The target was UPF0125 protein HN900_21705, from a Gammaproteobacteria bacterium.

Target sequence: MIEETVAIEVAFAVPEKQQVIQLEVPFGTLIRDAVRLSCIESHFPSYDLSALPVGVWMEVKPQAYVVQSGDRVQIYRSLITNAKDARRRRAETQTSKETQANKKT

Starting minibinder sequence: SSLPEEAEEVRKEISPKLKALMESGVISKEDRSELYDLSDKLAYLLNEVEETESEELFEELLKAKKIIDQKIESIKKANQ

A model of the two together, with the target as the first chain:
């Protein structure tokens, strides 16, 4: 057994464009390496895709995640993570809207 | 709650359902492809609601969620 591969997809979408790339990668390929091997970044030159979280079924995966046959790796815009962080910071510093006047911004 | 927070709750509800369905091992290739396309649309709308805080896009997000929930239920019924 010299080489095994798994078939995956890598996807990214923004308002003006979306791309899904089908590829085969070696068994044991880590999720971030799968994104690199897909060359999807060349389709989105104005984005730094390496800075964005990646995952499967809308769950961000750690860098150690090994892609599985049939996975579609999605690159997520940082807003999903940023909104969660902003909500947490807002709750800590300003309290929720329902517990405090909302004149502070 | 803000619209970004409500959108995040949609993701937290749907993602585990999709993962559990995939792990069940009973989904056809065609249903998997359809669920990926629906999931991608949902993820896109999540980002748009978080960026724009648009009520119109949030309504579209809820419609997309309903379609995914209905598809999941249809797949579960077919495999009973």
């Amino acid at each position: 057994m010299i080489e095994e591969t798994v078939a995956i997809e890598v996807a990214f979408a923004v308002p003006e464009k979306q791309q899904v790339i089908q590829l085969e990668v070696p068994f044991g390929t880590l999720i971030r390496d799968a994104v690199r091997l897909s060359c999807i970044e060349s389709h989105f030159p104005s984005y730094d895709l390496s800075a964005l979280p990646v995952g499967v079924w809308m769950e961000v995966k750690p860098q150690a995640y090994v892609v599985q046959s049939g996975d579609r790796v999605q690159i997520y815009r940082s807003l999903i993570t940023n909104a969660k962080d902003a909500r947490r910071r807002r709750a800590e510093t300003q309290t929720s809207k329902e517990t405090q006047a909302n004149k502070k911004t | 709650s803000s619209l970004p927070e409500e959108a995040e709750e949609v993701r937290k509800e749907i993602s585990p359902k999709l993962k559990a369905l995939m792990e069940s091992g009973v989904i056809s290739k065609e249903d998997r492809s359809e669920l990926y396309d629906l999931s991608d649309k949902l993820a896109y709308l999540l980002n748009e609601v978080e960026e724009t805080e648009s009520e119109e896009l949030f309504e579209e997000l809820l419609k997309a969620k309903k379609i995914i929930d209905q598809k999941i239920e249809s797949i579960k019924k077919a495999n009973q």

Nothing was measured at the bench: all structures and effects on binding were computed predictions.

The first mutant, S39→A in the binder's second helix, was a predicted regression from the starting design. Serine and alanine both rested against target W57, but the binder's modelled position shifted with the swap. Since alanine is serine without its hydroxyl, that small polar group may have helped to seat the helix. The starting design remained the incumbent, the best so far and the parent of the next mutant.

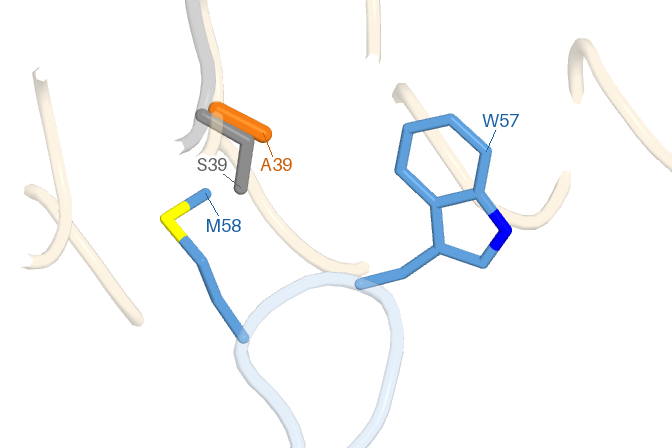
Binder S39→A beside target W57 and M58, with the old side chain in gray, the new one in orange and target residues in blue. These views use one predicted model apiece and draw its polar contacts as dashes; a bond that most other predictions lack is treated as absent in the text.

The swap D40→Q, also in the second helix, left the binder's predicted hold looser than the incumbent's. Aspartate had lain against target R72 and formed a salt bridge with it. Glutamine hydrogen-bonded to that arginine and touched target Q74, but a neutral amide apparently could not replace the attraction between opposite charges.

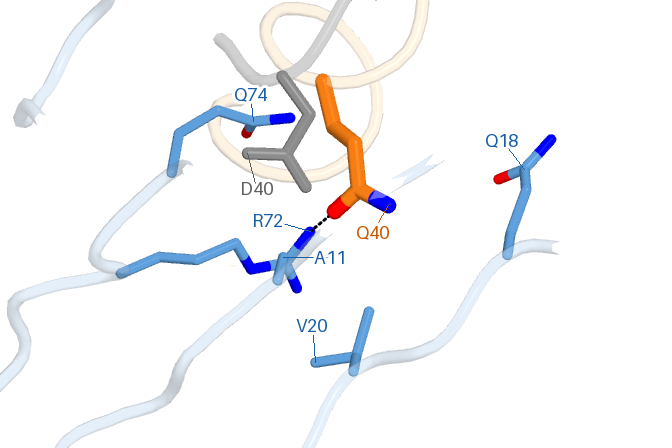
Binder D40→Q with target R72, Q74 and their neighbors.

With Y44→F in its second helix, the binder was expected to bind better than the incumbent. Both rings lay against target A13, V14 and P15, so the contacts alone did not explain the gain. This patch is nonpolar, and it may have preferred a ring with no hydroxyl to pull away from water. The mutant became the incumbent, carrying F44 forward.

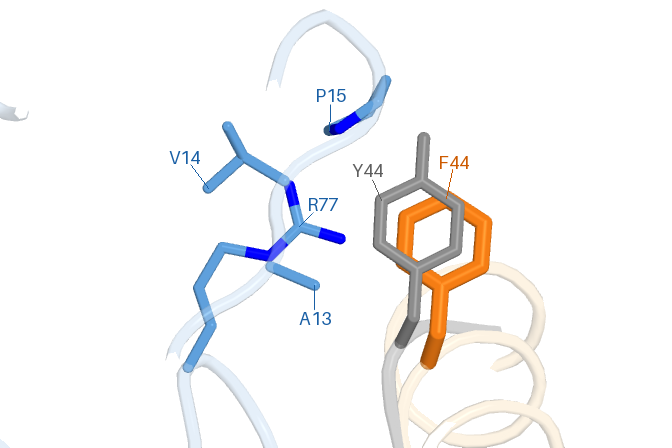
Binder Y44→F with target A13, V14, P15 and R77.

The modelled complex of the double mutant S39→G and L42→T was far weaker than the incumbent's. Glycine gave up serine's contact with target W57 and only grazed target M58, while threonine kept leucine's contact with M58. Binder K19 also stopped resting against target E59. Glycine tends to destabilize a helix and threonine offers less nonpolar surface than leucine, so either of these second-helix swaps could have done the damage.

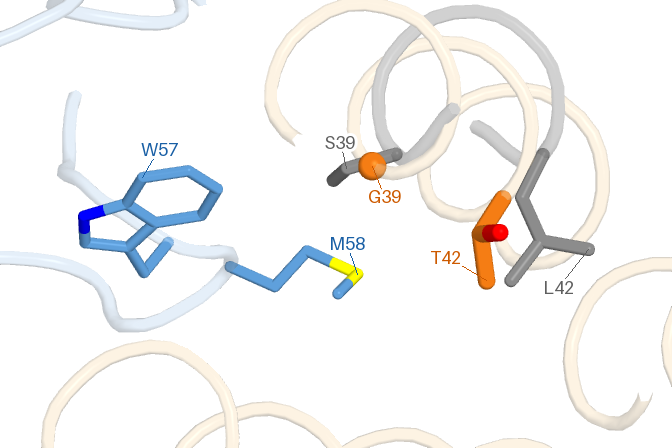
Binder S39→G and L42→T with target W57 and M58.

Introducing K19→I into the first helix raised predicted binding above the incumbent's. Lysine had formed a salt bridge with target E59, but it also sat near the positive charge of target K61. Isoleucine stayed against E59 and added contact with target W57. Nonpolar contact with the tryptophan and relief from repulsion probably outweighed the lost bridge. I19 joined F44 in the new incumbent.

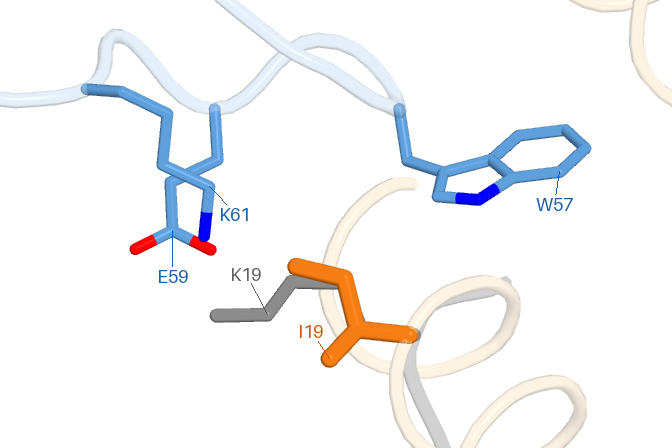
Binder K19→I with target W57, E59 and K61.

The mutant N47→T, late in the second helix, showed essentially no predicted change from the incumbent. Threonine preserved asparagine's contact with target R77 and its hydrogen bond to the backbone of target S78, while also leaning on S78. Either small polar side chain seemed able to do this job, and N47 stayed.

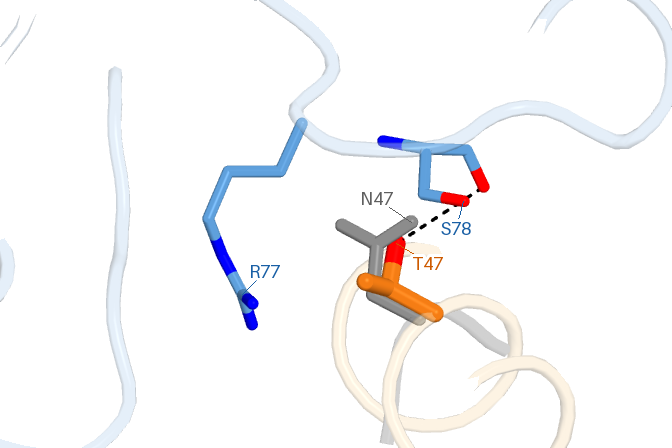
Binder N47→T with target R77 and S78.

Together, S15→W in the first helix and L35→V in the second left the computed hold far looser than the incumbent's. Serine had hydrogen-bonded to the backbone of target W57 and touched target M58, while leucine had pressed against W57. The mutant could not be placed reliably on the target. Tryptophan may have been too bulky for so close an approach, or valine too short, but their effects were not separated.

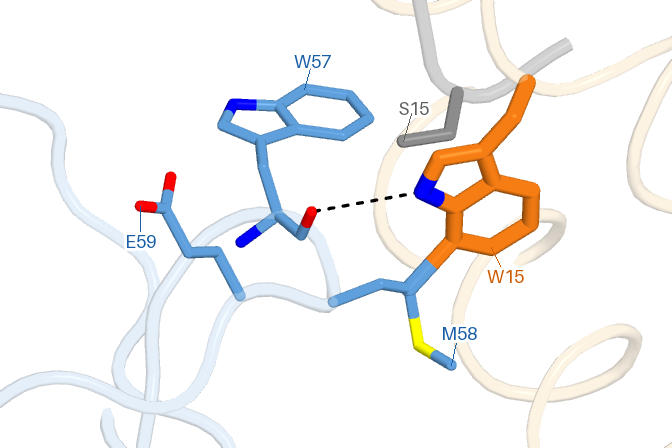
Binder S15→W with target W57, M58 and E59.

With E48→D in the second helix, the binder was predicted to bind worse than the incumbent. Both acids formed a salt bridge with target R77, and binder F44 even gained contact with that arginine, so the contacts offered no clear explanation. Aspartate is one methylene shorter and perhaps made the bridge with poorer geometry.

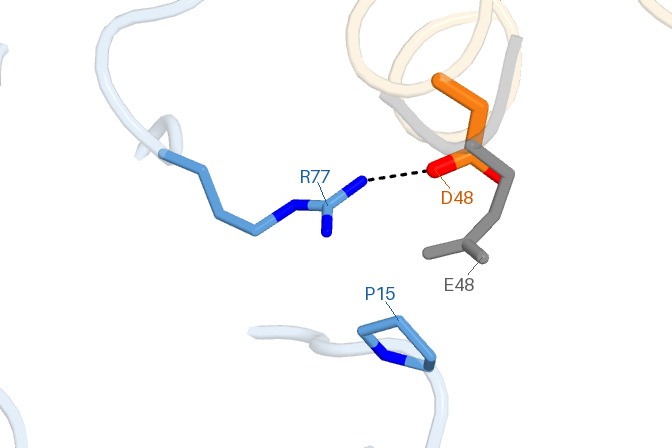
Binder E48→D with target P15 and R77.

The complex of the Y36→W mutant was modelled as about as tight as the incumbent's. This second-helix tyrosine had lain against target W57, D71 and R72, with hydrogen bonds to W57 and the backbones of G70 and R72. Tryptophan extended the covered surface to target V56 but kept only the bond to G70, while binder S39 gained a hydrogen bond to target Q74. Gains and losses apparently balanced, and Y36 stayed.

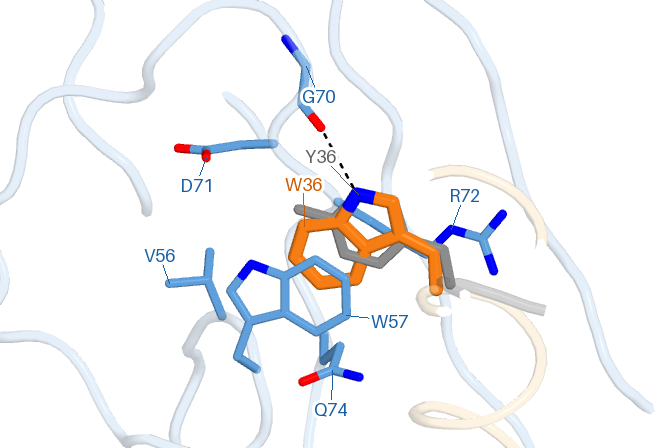
Binder Y36→W with target V56, W57, G70, D71, R72 and Q74.

Introducing I19→Y into the first helix lowered predicted binding relative to the incumbent. Tyrosine retained isoleucine's contacts with target W57 and E59, reached target K61, and hydrogen-bonded to K61 and the backbone of target V56. The added contacts did not account for the decline. Possibly they failed to repay the cost of fitting a larger ring and stripping water from polar groups.

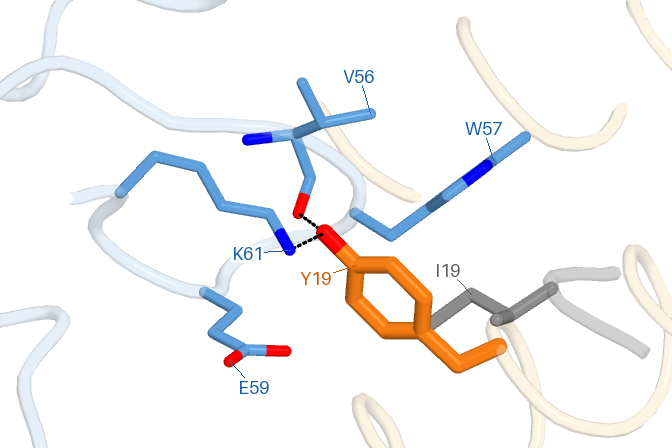
Binder I19→Y with target V56, W57, E59 and K61.

The second-helix mutant A43→E was a large predicted regression from the incumbent. Alanine had nestled against target M58 and Y76, whereas the mutant had no dependable binding position. A space suited to a methyl group probably could not take a longer side chain, especially one that brought a charge against largely nonpolar neighbors.

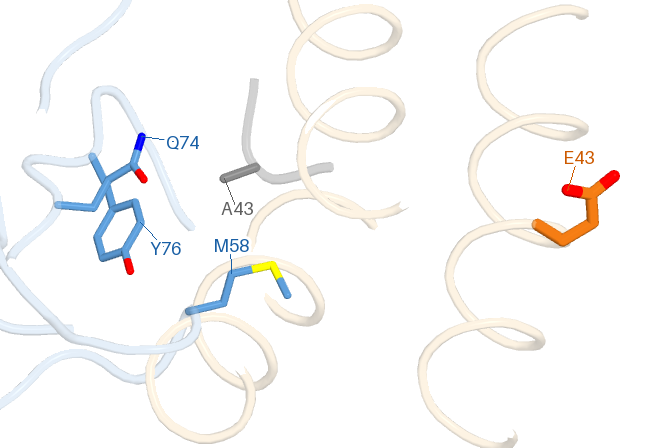
Binder A43→E, overlaid on the incumbent's pose, with target M58, Q74 and Y76.

The second-helix pair Y36→L and E48→W left the predicted grip far weaker than the incumbent's. No trustworthy arrangement of the complex emerged, so only the old contacts could guide interpretation. Leucine could not supply tyrosine's side-chain hydrogen bonds around target W57, G70 and R72, and tryptophan could not replace glutamate's salt bridge to target R77. Either loss, or the added bulk at binder position 48, might have contributed.

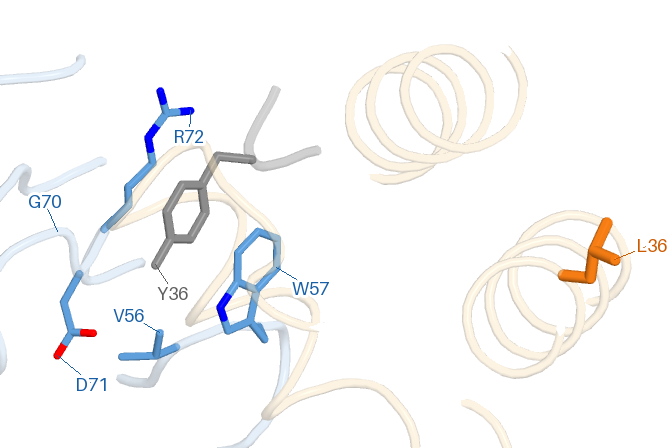
Binder Y36→L, overlaid on the incumbent's pose, with target V56, W57, G70, D71 and R72.

With E5→D in the first helix and R32→E in the second, the binder was expected to bind far worse than the incumbent. Binder E5 had made no consistent contact, and binder R32 had only brushed target W57, S69 and G70, yet the mutant's placement became uncertain. Such light contacts did not explain so large a loss. The charge reversal may have disturbed the electrostatics, but neither swap was tested alone.

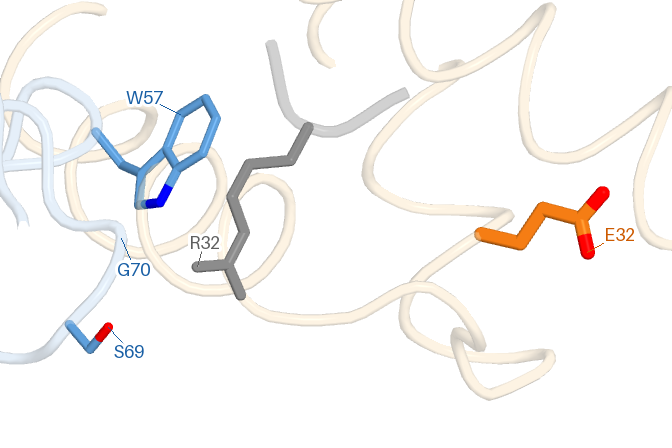
Binder R32→E, overlaid on the incumbent's pose, with target W57, S69 and G70.

The complex carrying Y36→N and N47→Q, both in the binder's second helix, was predicted to be tighter than the incumbent's. Asparagine still touched target W57 and R72, though it lost tyrosine's hydrogen bonds and its contact with target D71. The longer glutamine stayed against target R77, reached target Y76, and moved its hydrogen bond from the backbone of target S78 to that of R77. Elsewhere, binder R32 gained a hydrogen bond to the backbone of target G70, and binder S39 gained one to target Q74. The helix may have settled better as a whole, although neither swap could be credited alone. Both passed into the new incumbent.

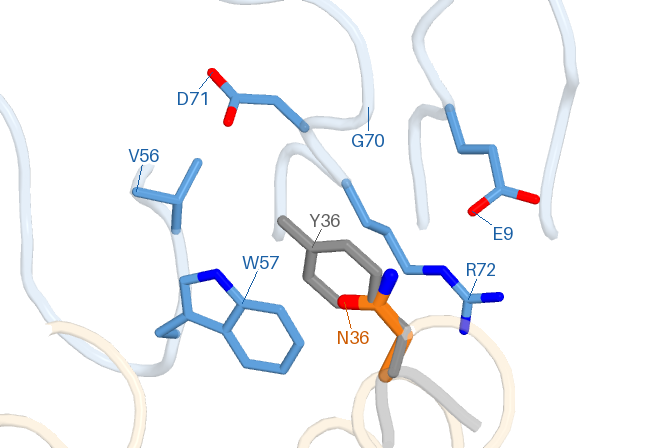
Binder Y36→N with target W57, G70, D71, R72 and their neighbors.

Introducing M22→S into the first helix left predicted binding about level with the incumbent's. Methionine had rested on target W57, and serine both touched that residue and hydrogen-bonded to it. The polar interaction may have compensated for the smaller nonpolar surface. The incumbent kept M22.

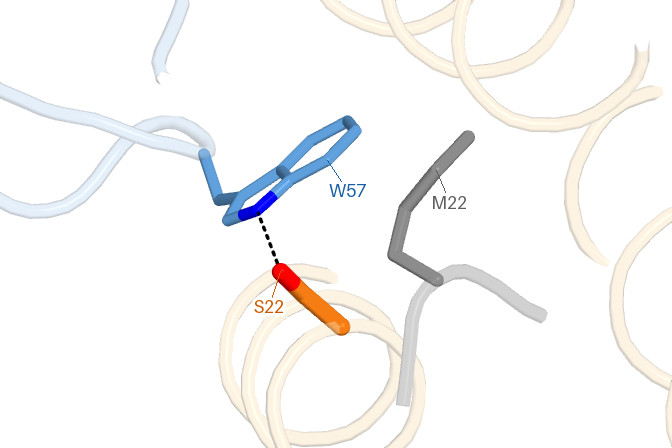
Binder M22→S with target W57.

The mutant combining S39→V and E51→I in the second helix was a predicted step back from the incumbent. Valine touched target M58 as well as W57 but lost serine's hydrogen bond to target Q74. Isoleucine traded glutamate's salt bridge with target R77 for contact with target S78. Target W57 also gained contact with binder R32 and lost it with binder I19. The new packing seemingly did not repay the lost polar interactions, though each swap's share was unknown.

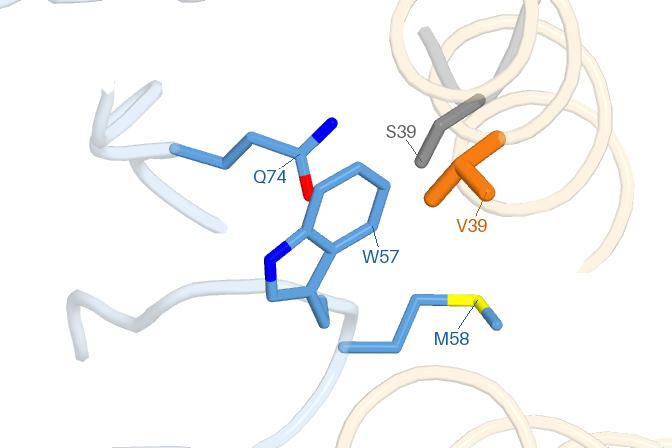
Binder S39→V with target W57, M58 and Q74.

The first-helix swap S15→M left the modelled hold far looser than the incumbent's. Methionine kept contact with target M58 and reached target E59, but serine's hydrogen bond to the backbone of target W57 disappeared. Again binder I19 parted from W57 while binder R32 settled against it. The longer side chain probably removed an anchor and pushed the helix away, a reading consistent with the earlier mutant that had tryptophan here.

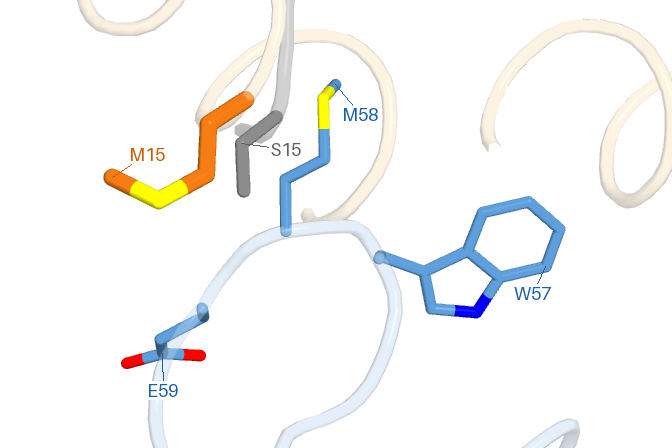
Binder S15→M with target W57, M58 and E59.

With L18→R in the first helix and E53→S in a loop, the binder was predicted to bind far worse than the incumbent. Arginine still lay against target W57, as leucine had, and binder position 53 made no lasting contact before or after. However, binder S15 lost its bond to the W57 backbone and its contact with target M58, and binder I19 lost W57. A new hydrogen bond from binder N36 to the backbone of target G70 evidently did not compensate. A long, charged residue at the interface was the likelier cause, though it was not isolated.

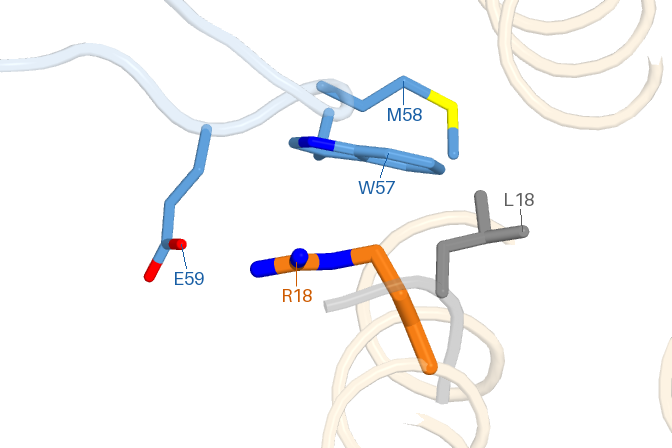
Binder L18→R with target W57, M58 and E59.

The best design overall carried K19→I, Y36→N, Y44→F and N47→Q. Its interface was modelled with confidence, and it was predicted to bind far better than the starting design.

Final sequence: SSLPEEAEEVRKEISPKLIALMESGVISKEDRSELNDLSDKLAFLLQEVEETESEELFEELLKAKKIIDQKIESIKKANQ

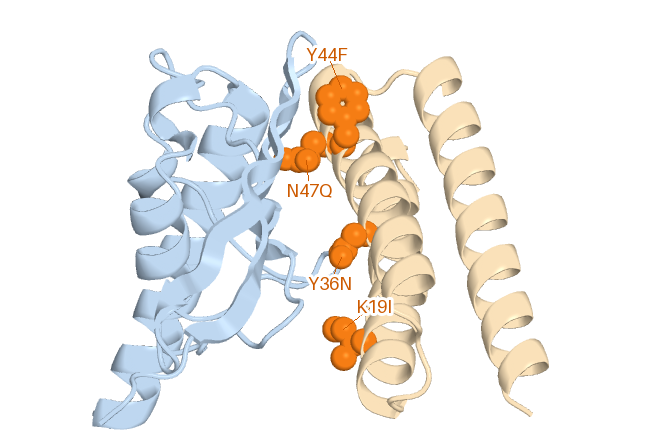
The whole final complex, with the target in pale blue, the binder in pale orange and the side chains that differ from the start as orange spheres.

The predictions favored a binder that enclosed target W57 and M58 between its helices. Binder L18, I19 and L35 supplied nonpolar surface for W57, as I14, L42 and A43 did for M58. Isoleucine surpassed both lysine and tyrosine at binder position 19, whereas position 22 accepted methionine or serine. Small side chains were preferred at binder positions 15, 39 and 43: serine to bond to the target's W57 backbone, serine to reach target Q74, and alanine to fit beside target M58.

Around this center, the predictions favored phenylalanine at binder position 44 against target A13, V14 and P15, and acids facing the target's arginines: binder D37 and D40 at R72, and E48 and E51 at R77, with glutamate preferred to aspartate at 48. Binder N36 and Q47 were favored as a pair. The changes to avoid were bulk at binder position 15, a long charged side chain at 43, and loss of the hydroxyl at 39 or the charge at 40. Arginine at 18 and glutamate at 32 were also suspect, though only on the evidence of double mutants.